# Fitting an antibody to an AraC/XylS-type helix-turn-helix domain

The antibody covered a largely helical surface of an HTH araC/xylS-type domain-containing protein from Hyphomicrobiales. That surface offered exposed arginines, a short loop, and a hydrophobic patch between helices.

Target sequence: MSLRSFTRHFKKKTGTTFTQRLLNHRLAAAQRLLETSSCSIEQVADLAGFGSTVSLRQHFTRAFSISPASYRRQFKSSPISEAA

Starting antibody Fv: VH: QVQLVQSGAEVKKPGSSVKVSCKASGGTYDYYSIGWVRQAPGQGLEWVGSVNVLFNFANYARKFQGRVTITADKSSNIAYMELTSLRFEDTAVYYCARKEVGGPGPDTDYELPEEYVWGQGTTVTVSS VL: QSALTQPPSASGSPGQSVTISCTGTYNDIGEDDYFSWYQQHAGKVPKLMIFEVSNKASGVPDRFSGSKSGNTASLTVSGLQAEDEADYYCSSFDLGVNEYVFGGGTKLTVL

Co-folded model of the target and the binder:
Amino acid sequence: MSLRSFTRHFKKKTGTTFTQRLLNHRLAAAQRLLETSSCSIEQVADLAGFGSTVSLRQHFTRAFSISPASYRRQFKSSPISEAA
Amino acid sequence: QVQLVQSGAEVKKPGSSVKVSCKASGGTYDYYSIGWVRQAPGQGLEWVGSVNVLFNFANYARKFQGRVTITADKSSNIAYMELTSLRFEDTAVYYCARKEVGGPGPDTDYELPEEYVWGQGTTVTVSS
Amino acid sequence: QSALTQPPSASGSPGQSVTISCTGTYNDIGEDDYFSWYQQHAGKVPKLMIFEVSNKASGVPDRFSGSKSGNTASLTVSGLQAEDEADYYCSSFDLGVNEYVFGGGTKLTVL
């Protein structure tokens, strides 16, 4: 089974592609690291399973409409973050 | 094949609010970004904001911050854009779009075409 | 204001090539390959043509191509056809303010 054929079949069964689910898993890991740690953006990319900071920034920004650095800055200045 | 169907046209007075709905059929919002773009008569496209339901995060253009709320209801597959304190310049067609958040990355040897699925548009007219 | 600048119009005859430019007003727009191009026929919804500078969206004819140099993205339509007559918008992400921005649009006329 080719990767393209698997992707089409998986999307038909689950409502999204396997690649999209893998990406969302990595984005969730990045989100948690940005919220709960002081890791550099480079370390976040590595730990969340992205190949580079460029890859992290590109995919994170497309999903969240905000850069990873800006996300962390906004989260840490929010009332929820201060209460934690 | 997912389709996005938006609520009907609205005529509103200045200072009031409008809430436009966008229902997905044949698909879901759970794993995607839902964006809103508007187009005033005879004008270009303008980004209003977006929400990612999976990550529970929304971002808005600064022009609309404080007046716009974008949400999605997983159980009904309906996304919403609410705009308050309406002004005459808010008269526009409002489009919703579901963006598949994918594409080539350093970790993959293949490309997935990005797909936007657009609603038909909802005309909001602000008139006294 | 972070803006994308497009020429208001462009034209070409059938079979010719036309290039539409899109220039960011400063570096925050042009740095990370967020440029996209949308086609909109009169009375229709926009359609994504090109994303991430040069990647064709699904179903887009090969005669459409995208590129960039510095802060300027370009959409090239080769082998121009009558059906290519439409408004074309570029879009990018402004990293400075975390917003998607659109150019003002270019009306492409096929002569």

All structures and binding outcomes here were computed, and none was measured. Each variant was compared with the parent, the best design up to that point. Numbering runs sequentially along each chain, without an antibody numbering scheme. Antibody residues are labelled heavy-chain or light-chain; all others belong to the target.

## Around Ala63 and the hydrophobic patch

The first change was heavy-chain N52D, in CDR-H2, where the asparagine hydrogen-bonded to the backbone of Ala63. The variant scored far below the parent and could not be placed reliably on the target. The amide had probably donated its bond to a carbonyl oxygen, which a charged aspartate cannot do.

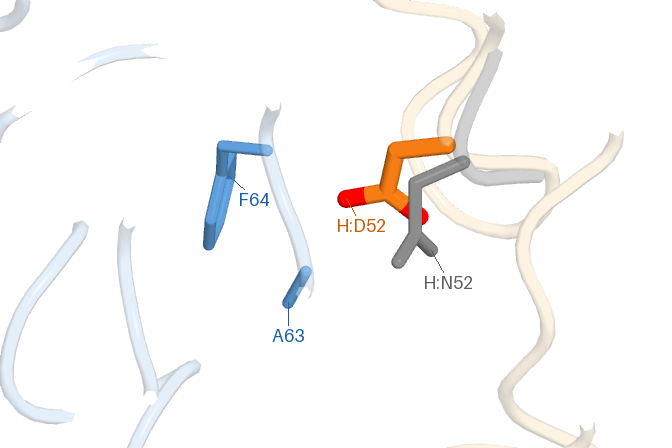
Heavy-chain N52D, overlaid on the earlier pose near Ala63 and Phe64, with the old side chain gray, the new one orange and target residues blue. Only one of the repeated predictions is pictured each time, with dashes for its possible hydrogen bonds; the description keeps to bonds found in a majority of the models.

Heavy-chain S33V replaced a CDR-H1 serine that only grazed Arg62 and Ala63. This variant came out ahead in the prediction and became the parent. Valine settled against Ala63, although heavy-chain Lys99 stopped resting on Arg62. A small hydrophobic side chain likely filled the space beside the alanine better.

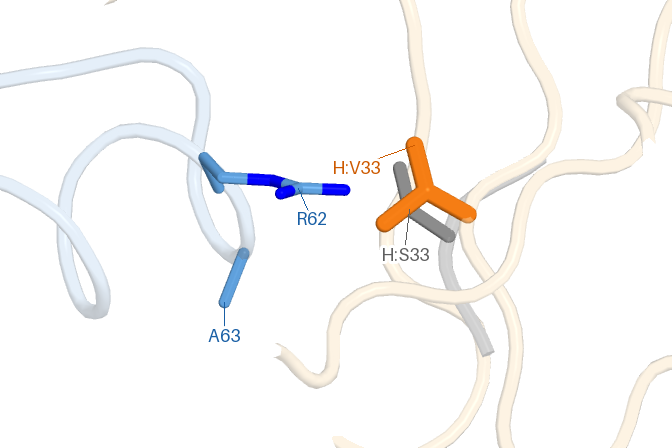
Heavy-chain S33V with Arg62 and Ala63.

Heavy-chain F57Y and light-chain F93Y each added a hydroxyl to a ring. The first phenylalanine lay against Phe64, Ile66 and Tyr71, the second against Thr61 and Ser65. Together the changes were predicted to destabilize the complex severely, and no dependable pose emerged. Either hydroxyl may have been crowded or buried without a partner.

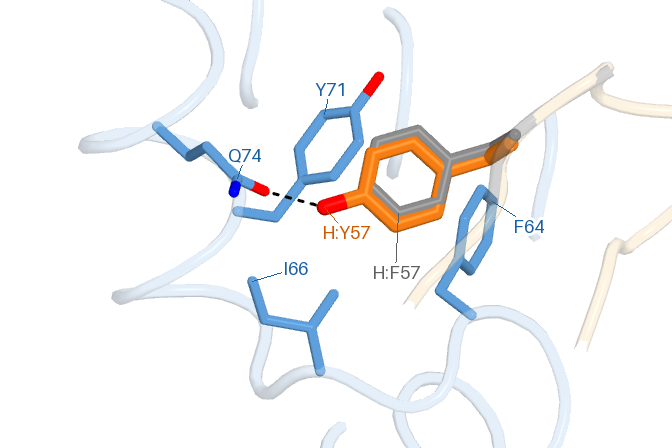
Heavy-chain F57Y with Phe64, Ile66, Tyr71 and Gln74.

## The Arg57 side

Light-chain D32N removed the charge from a CDR-L1 aspartate that formed a salt bridge with Arg57. The variant was a much poorer predicted binder. Asparagine held no lasting contact, and a hydrogen bond gained between light-chain Tyr34 and the Gln58 backbone did not compensate. Since the shape hardly changed, the charge was probably what mattered.

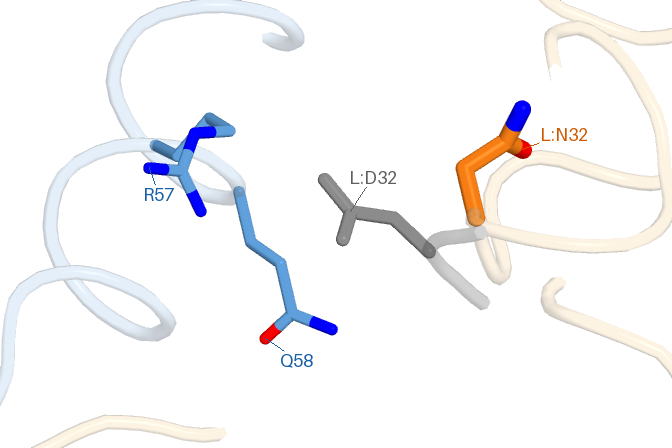
Light-chain D32N with Arg57 and Gln58.

Next came heavy-chain G103P in CDR-H3 with light-chain L95Y in CDR-L3. The glycine had brushed His59, and the leucine had just reached Arg57 and Ser67. The pair was predicted to bind more tightly, and both changes were carried forward. Tyrosine spread across Arg57, Thr61 and Ser67, while proline only skimmed His59 and Arg62. The broader ring offered a plausible explanation, but proline may also have stiffened its loop, and neither was tried alone.

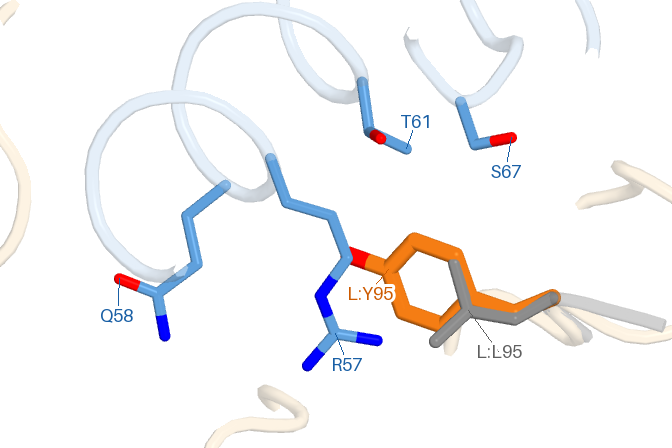
Light-chain L95Y with Arg57, Gln58, Thr61 and Ser67.

## The Leu27 helix and the Ser65 loop

Heavy-chain L54M and F55T altered the tip of CDR-H2. The leucine touched Asn24, and the phenylalanine nestled among Asn24, Leu27, Ala28 and Phe64. The variant fell far behind in the prediction, with no trustworthy placement. Threonine was probably too small and polar to cover that patch, though methionine may have contributed.

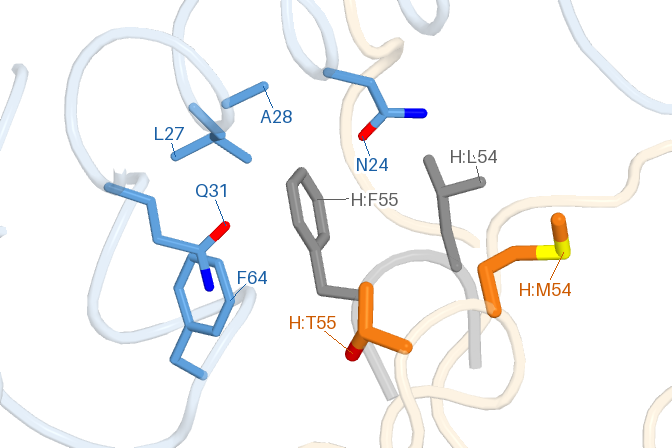
Heavy-chain F55T and L54M, overlaid on the earlier pose, with Asn24, Leu27, Ala28, Gln31 and Phe64.

Heavy-chain P103D was paired with light-chain N98F. The proline made only glancing contact with His59 and Arg62, whereas the asparagine leaned on Ile66 and hydrogen-bonded to Ser70 and the Ser67 backbone. This variant scored far below the parent, and its pose was uncertain. Phenylalanine could not supply those side-chain hydrogen bonds, a likely cost, although the proline was lost too.

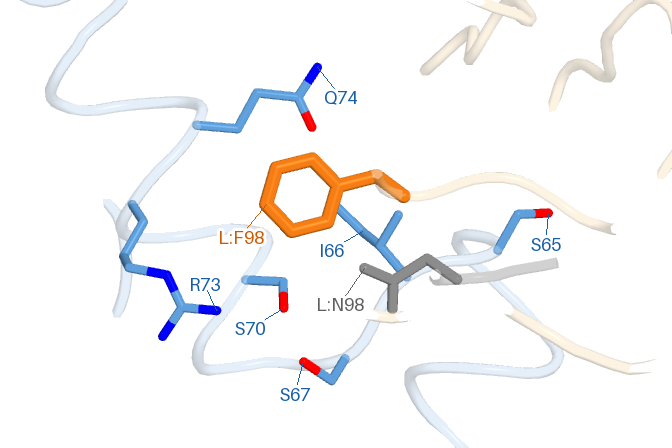
Light-chain N98F with Ser65, Ile66, Ser67, Ser70, Arg73 and Gln74.

## The N-terminal helices and the Ser65 loop

In the variant combining heavy-chain S50V and Y110V, the original serine sat lightly against Ser65 and the CDR-H3 tyrosine against Leu3. Predicted binding was much weaker. Heavy-chain Val50 still only grazed Ser65, heavy-chain Val110 found no steady partner, and framework heavy-chain Trp47 lost its contact with Ser65. Losing the ring's reach or putting a branched side chain beside the loop could each have been responsible.

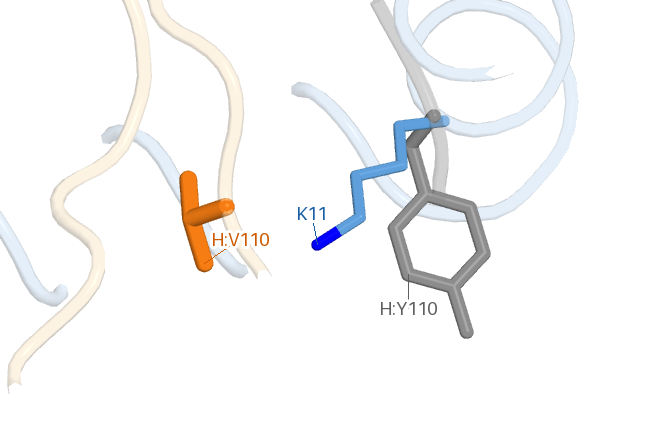
Heavy-chain Y110V near Lys11, with the old binder overlaid on the new pose.

Heavy-chain D109Y replaced a CDR-H3 aspartate that scarcely reached Leu3. The change was predicted to destabilize the complex greatly. Tyrosine hydrogen-bonded to Asn24 and lay against Asn24, His25 and Ala28, but the antibody adopted a different pose. The new contacts may have come at the expense of the fit elsewhere.

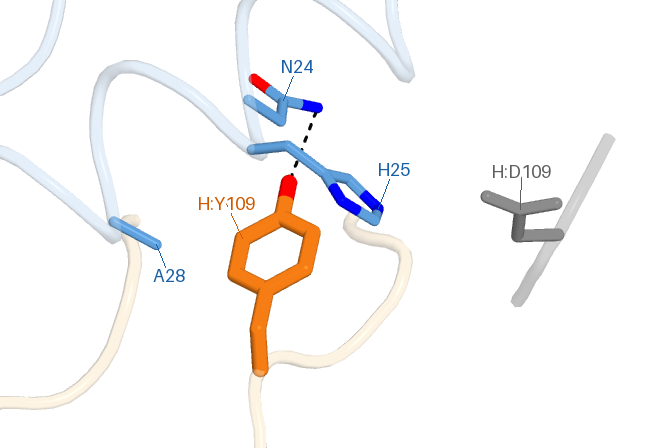
Heavy-chain D109Y with Asn24, His25 and Ala28, the old binder overlaid on the new pose.

Heavy-chain Y31N and light-chain Y100W exchanged two tyrosines, the first then resting on Gly15 and Thr16, the second on Ser65. The result was a better predicted binder and became the parent. The asparagine hydrogen-bonded to Asn24 and the tryptophan to Ser65. Heavy-chain Asp30 also bonded to Asn24, while heavy-chain Tyr29 and Tyr110 engaged Gln20. This polar network probably outweighed the contacts lost at Ser65 and Val54, though neither change could be credited alone.

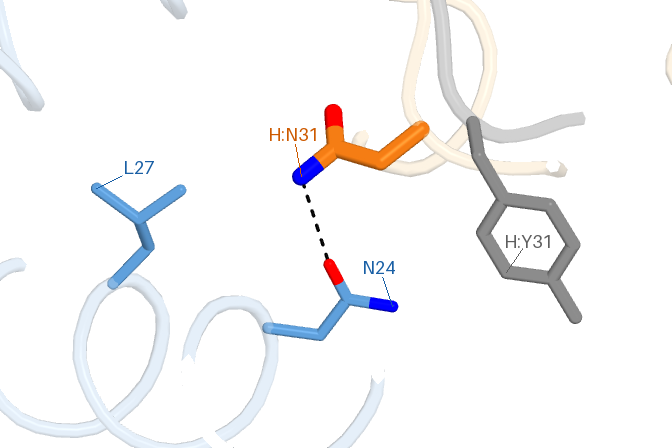
Heavy-chain Y31N with Asn24 and Leu27, the old binder overlaid on the new pose.

Heavy-chain F57L and D109W followed. The phenylalanine still covered Phe64, Ile66 and Tyr71, and the aspartate by now formed a salt bridge with Arg4 and touched Thr7. The variant came out far behind in the prediction. The pose shifted, leucine met Ile66 and Gln74 but neither aromatic residue, and tryptophan merely skirted Arg21, Asn24 and His25. Poorer coverage of the patch and another bulky ring at heavy-chain position 109 were both plausible causes.

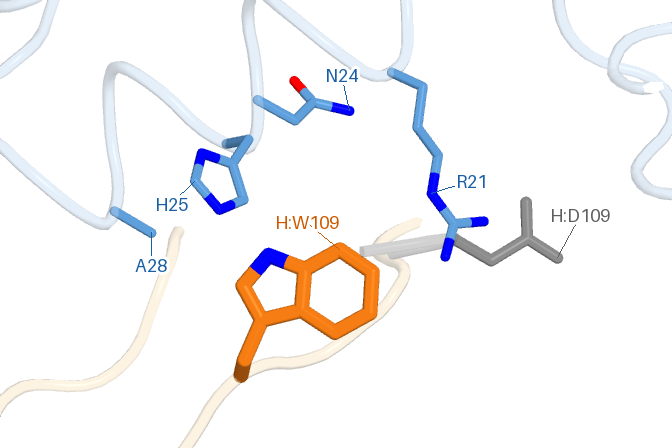
Heavy-chain D109W with Arg21, Asn24, His25 and Ala28, the old binder overlaid on the new pose.

Light-chain N98T shortened the residue that touched Ile66 and hydrogen-bonded to Ser70 and the Ser67 backbone. It was predicted to bind far more weakly. Threonine kept the Ile66 contact but lost the hydrogen bonds. Together with the phenylalanine variant, this suggested that the site needed an amide's reach and geometry, beyond polarity alone.

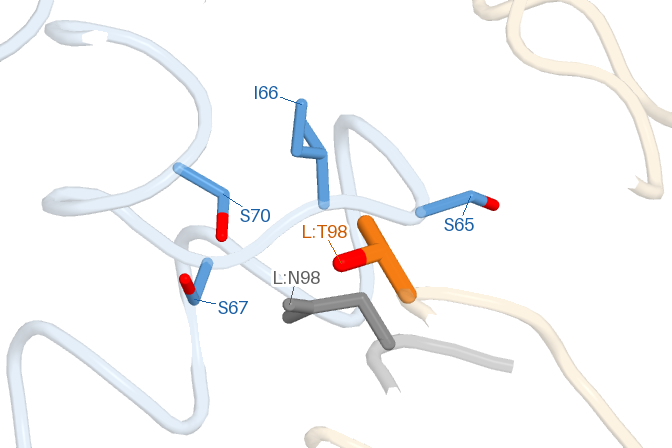
Light-chain N98T with Ser65, Ile66, Ser67 and Ser70.

## The arginines and Gln20

Light-chain D32E and Y34L changed the aspartate paired with Arg57 and a tyrosine that lay along Gln58, Thr61 and Arg62, hydrogen-bonding to the Gln58 backbone. The variant scored about level with the parent, which was retained. Glutamate preserved the salt bridge and added contact with Gln58, while leucine still met Thr61 and Arg62. Keeping the negative charge likely explained the contrast with light-chain D32N, although gains and losses may have cancelled.

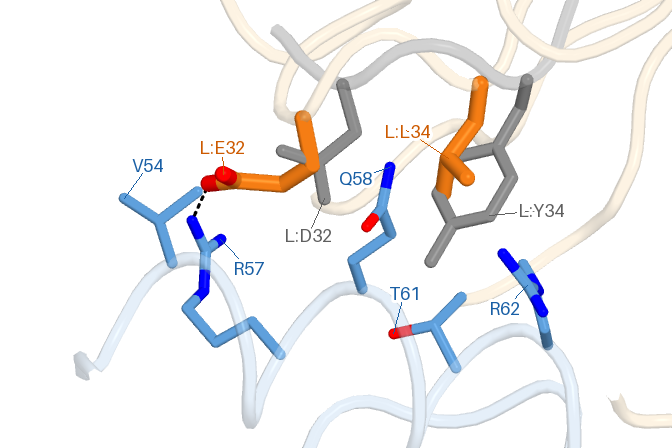
Light-chain Y34L and D32E with Val54, Arg57, Gln58, Thr61 and Arg62.

Heavy-chain D109N neutralized the aspartate that paired with Arg4 and touched Thr7. Predicted binding was essentially unchanged, and the parent stayed. Asparagine only brushed Arg4, so this salt bridge apparently contributed little. Given the two aromatic substitutions, size seemed to matter more here than charge.

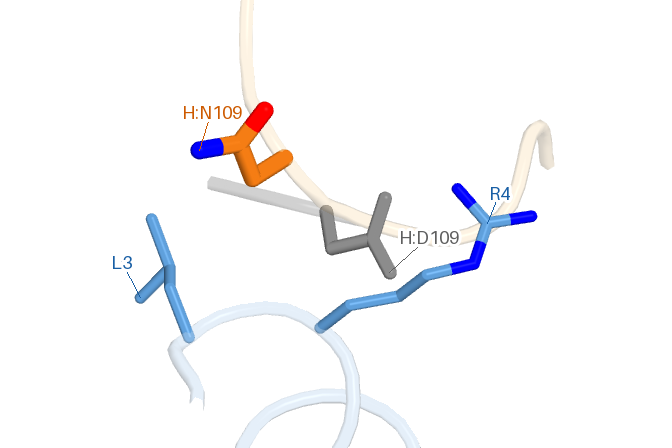
Heavy-chain D109N with Leu3 and Arg4, the old binder overlaid on the new pose.

Heavy-chain D30F and V101Q replaced an aspartate hydrogen-bonded to Asn24 and a valine resting on Ala63. The pair scored below the parent. Phenylalanine found no stable contact, while glutamine kept Ala63 and bonded to Gln20 through its backbone. Heavy-chain Tyr29 and Tyr110 both lost Gln20, so the cost probably lay in disturbing the network along that helix.

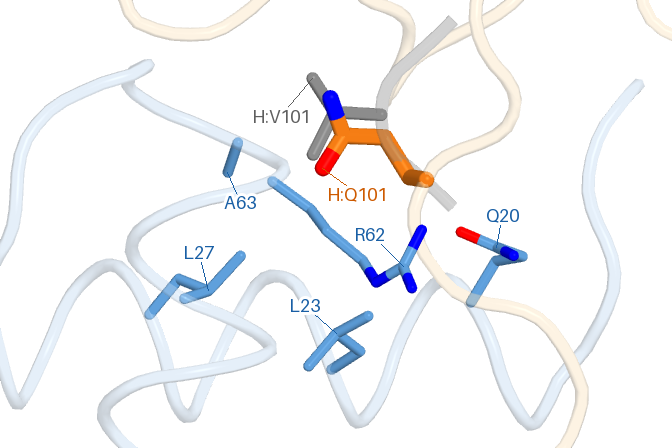
Heavy-chain V101Q with Gln20, Leu23, Leu27, Arg62 and Ala63.

## The whole interface

The best design carried heavy-chain Y31N, S33V and G103P with light-chain L95Y and Y100W. It scored far above the starting antibody, with a confidently modelled interface.

Final antibody Fv: VH: QVQLVQSGAEVKKPGSSVKVSCKASGGTYDNYVIGWVRQAPGQGLEWVGSVNVLFNFANYARKFQGRVTITADKSSNIAYMELTSLRFEDTAVYYCARKEVGPPGPDTDYELPEEYVWGQGTTVTVSS VL: QSALTQPPSASGSPGQSVTISCTGTYNDIGEDDYFSWYQQHAGKVPKLMIFEVSNKASGVPDRFSGSKSGNTASLTVSGLQAEDEADYYCSSFDYGVNEWVFGGGTKLTVL

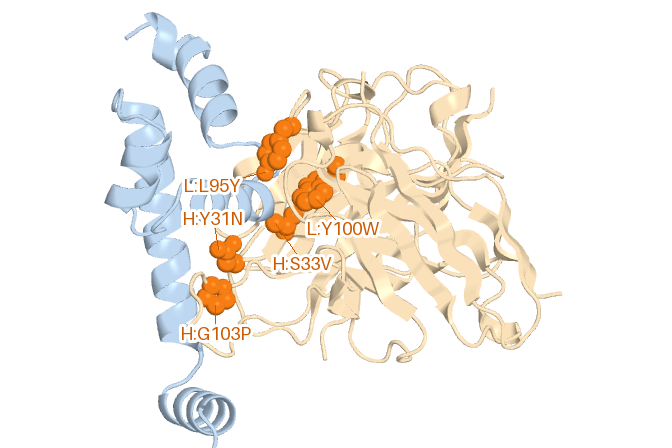
The final complex, with the target pale blue, the antibody pale orange and side chains differing from the start as orange spheres.

The predictions favored phenylalanines at heavy-chain positions 55 and 57 over the patch of Leu27, Ala28, Phe64, Ile66 and Tyr71, though each was only changed alongside another residue. Single changes gave firmer support for heavy-chain Val33 against Ala63, heavy-chain Asn52 at the Ala63 backbone, light-chain Asn98 at Ser67 and Ser70, and an acidic residue at light-chain position 32 facing Arg57.

Paired changes pointed toward hydrogen-bonding partners for Gln20 and Asn24, and toward light-chain Tyr95 and Trp100 along Thr61 and the Ser65 loop. The predictions argued against neutralizing the partner of Arg57, replacing the amides that flank that loop, shrinking the CDR-H2 rings, or placing a large aromatic residue at heavy-chain position 109.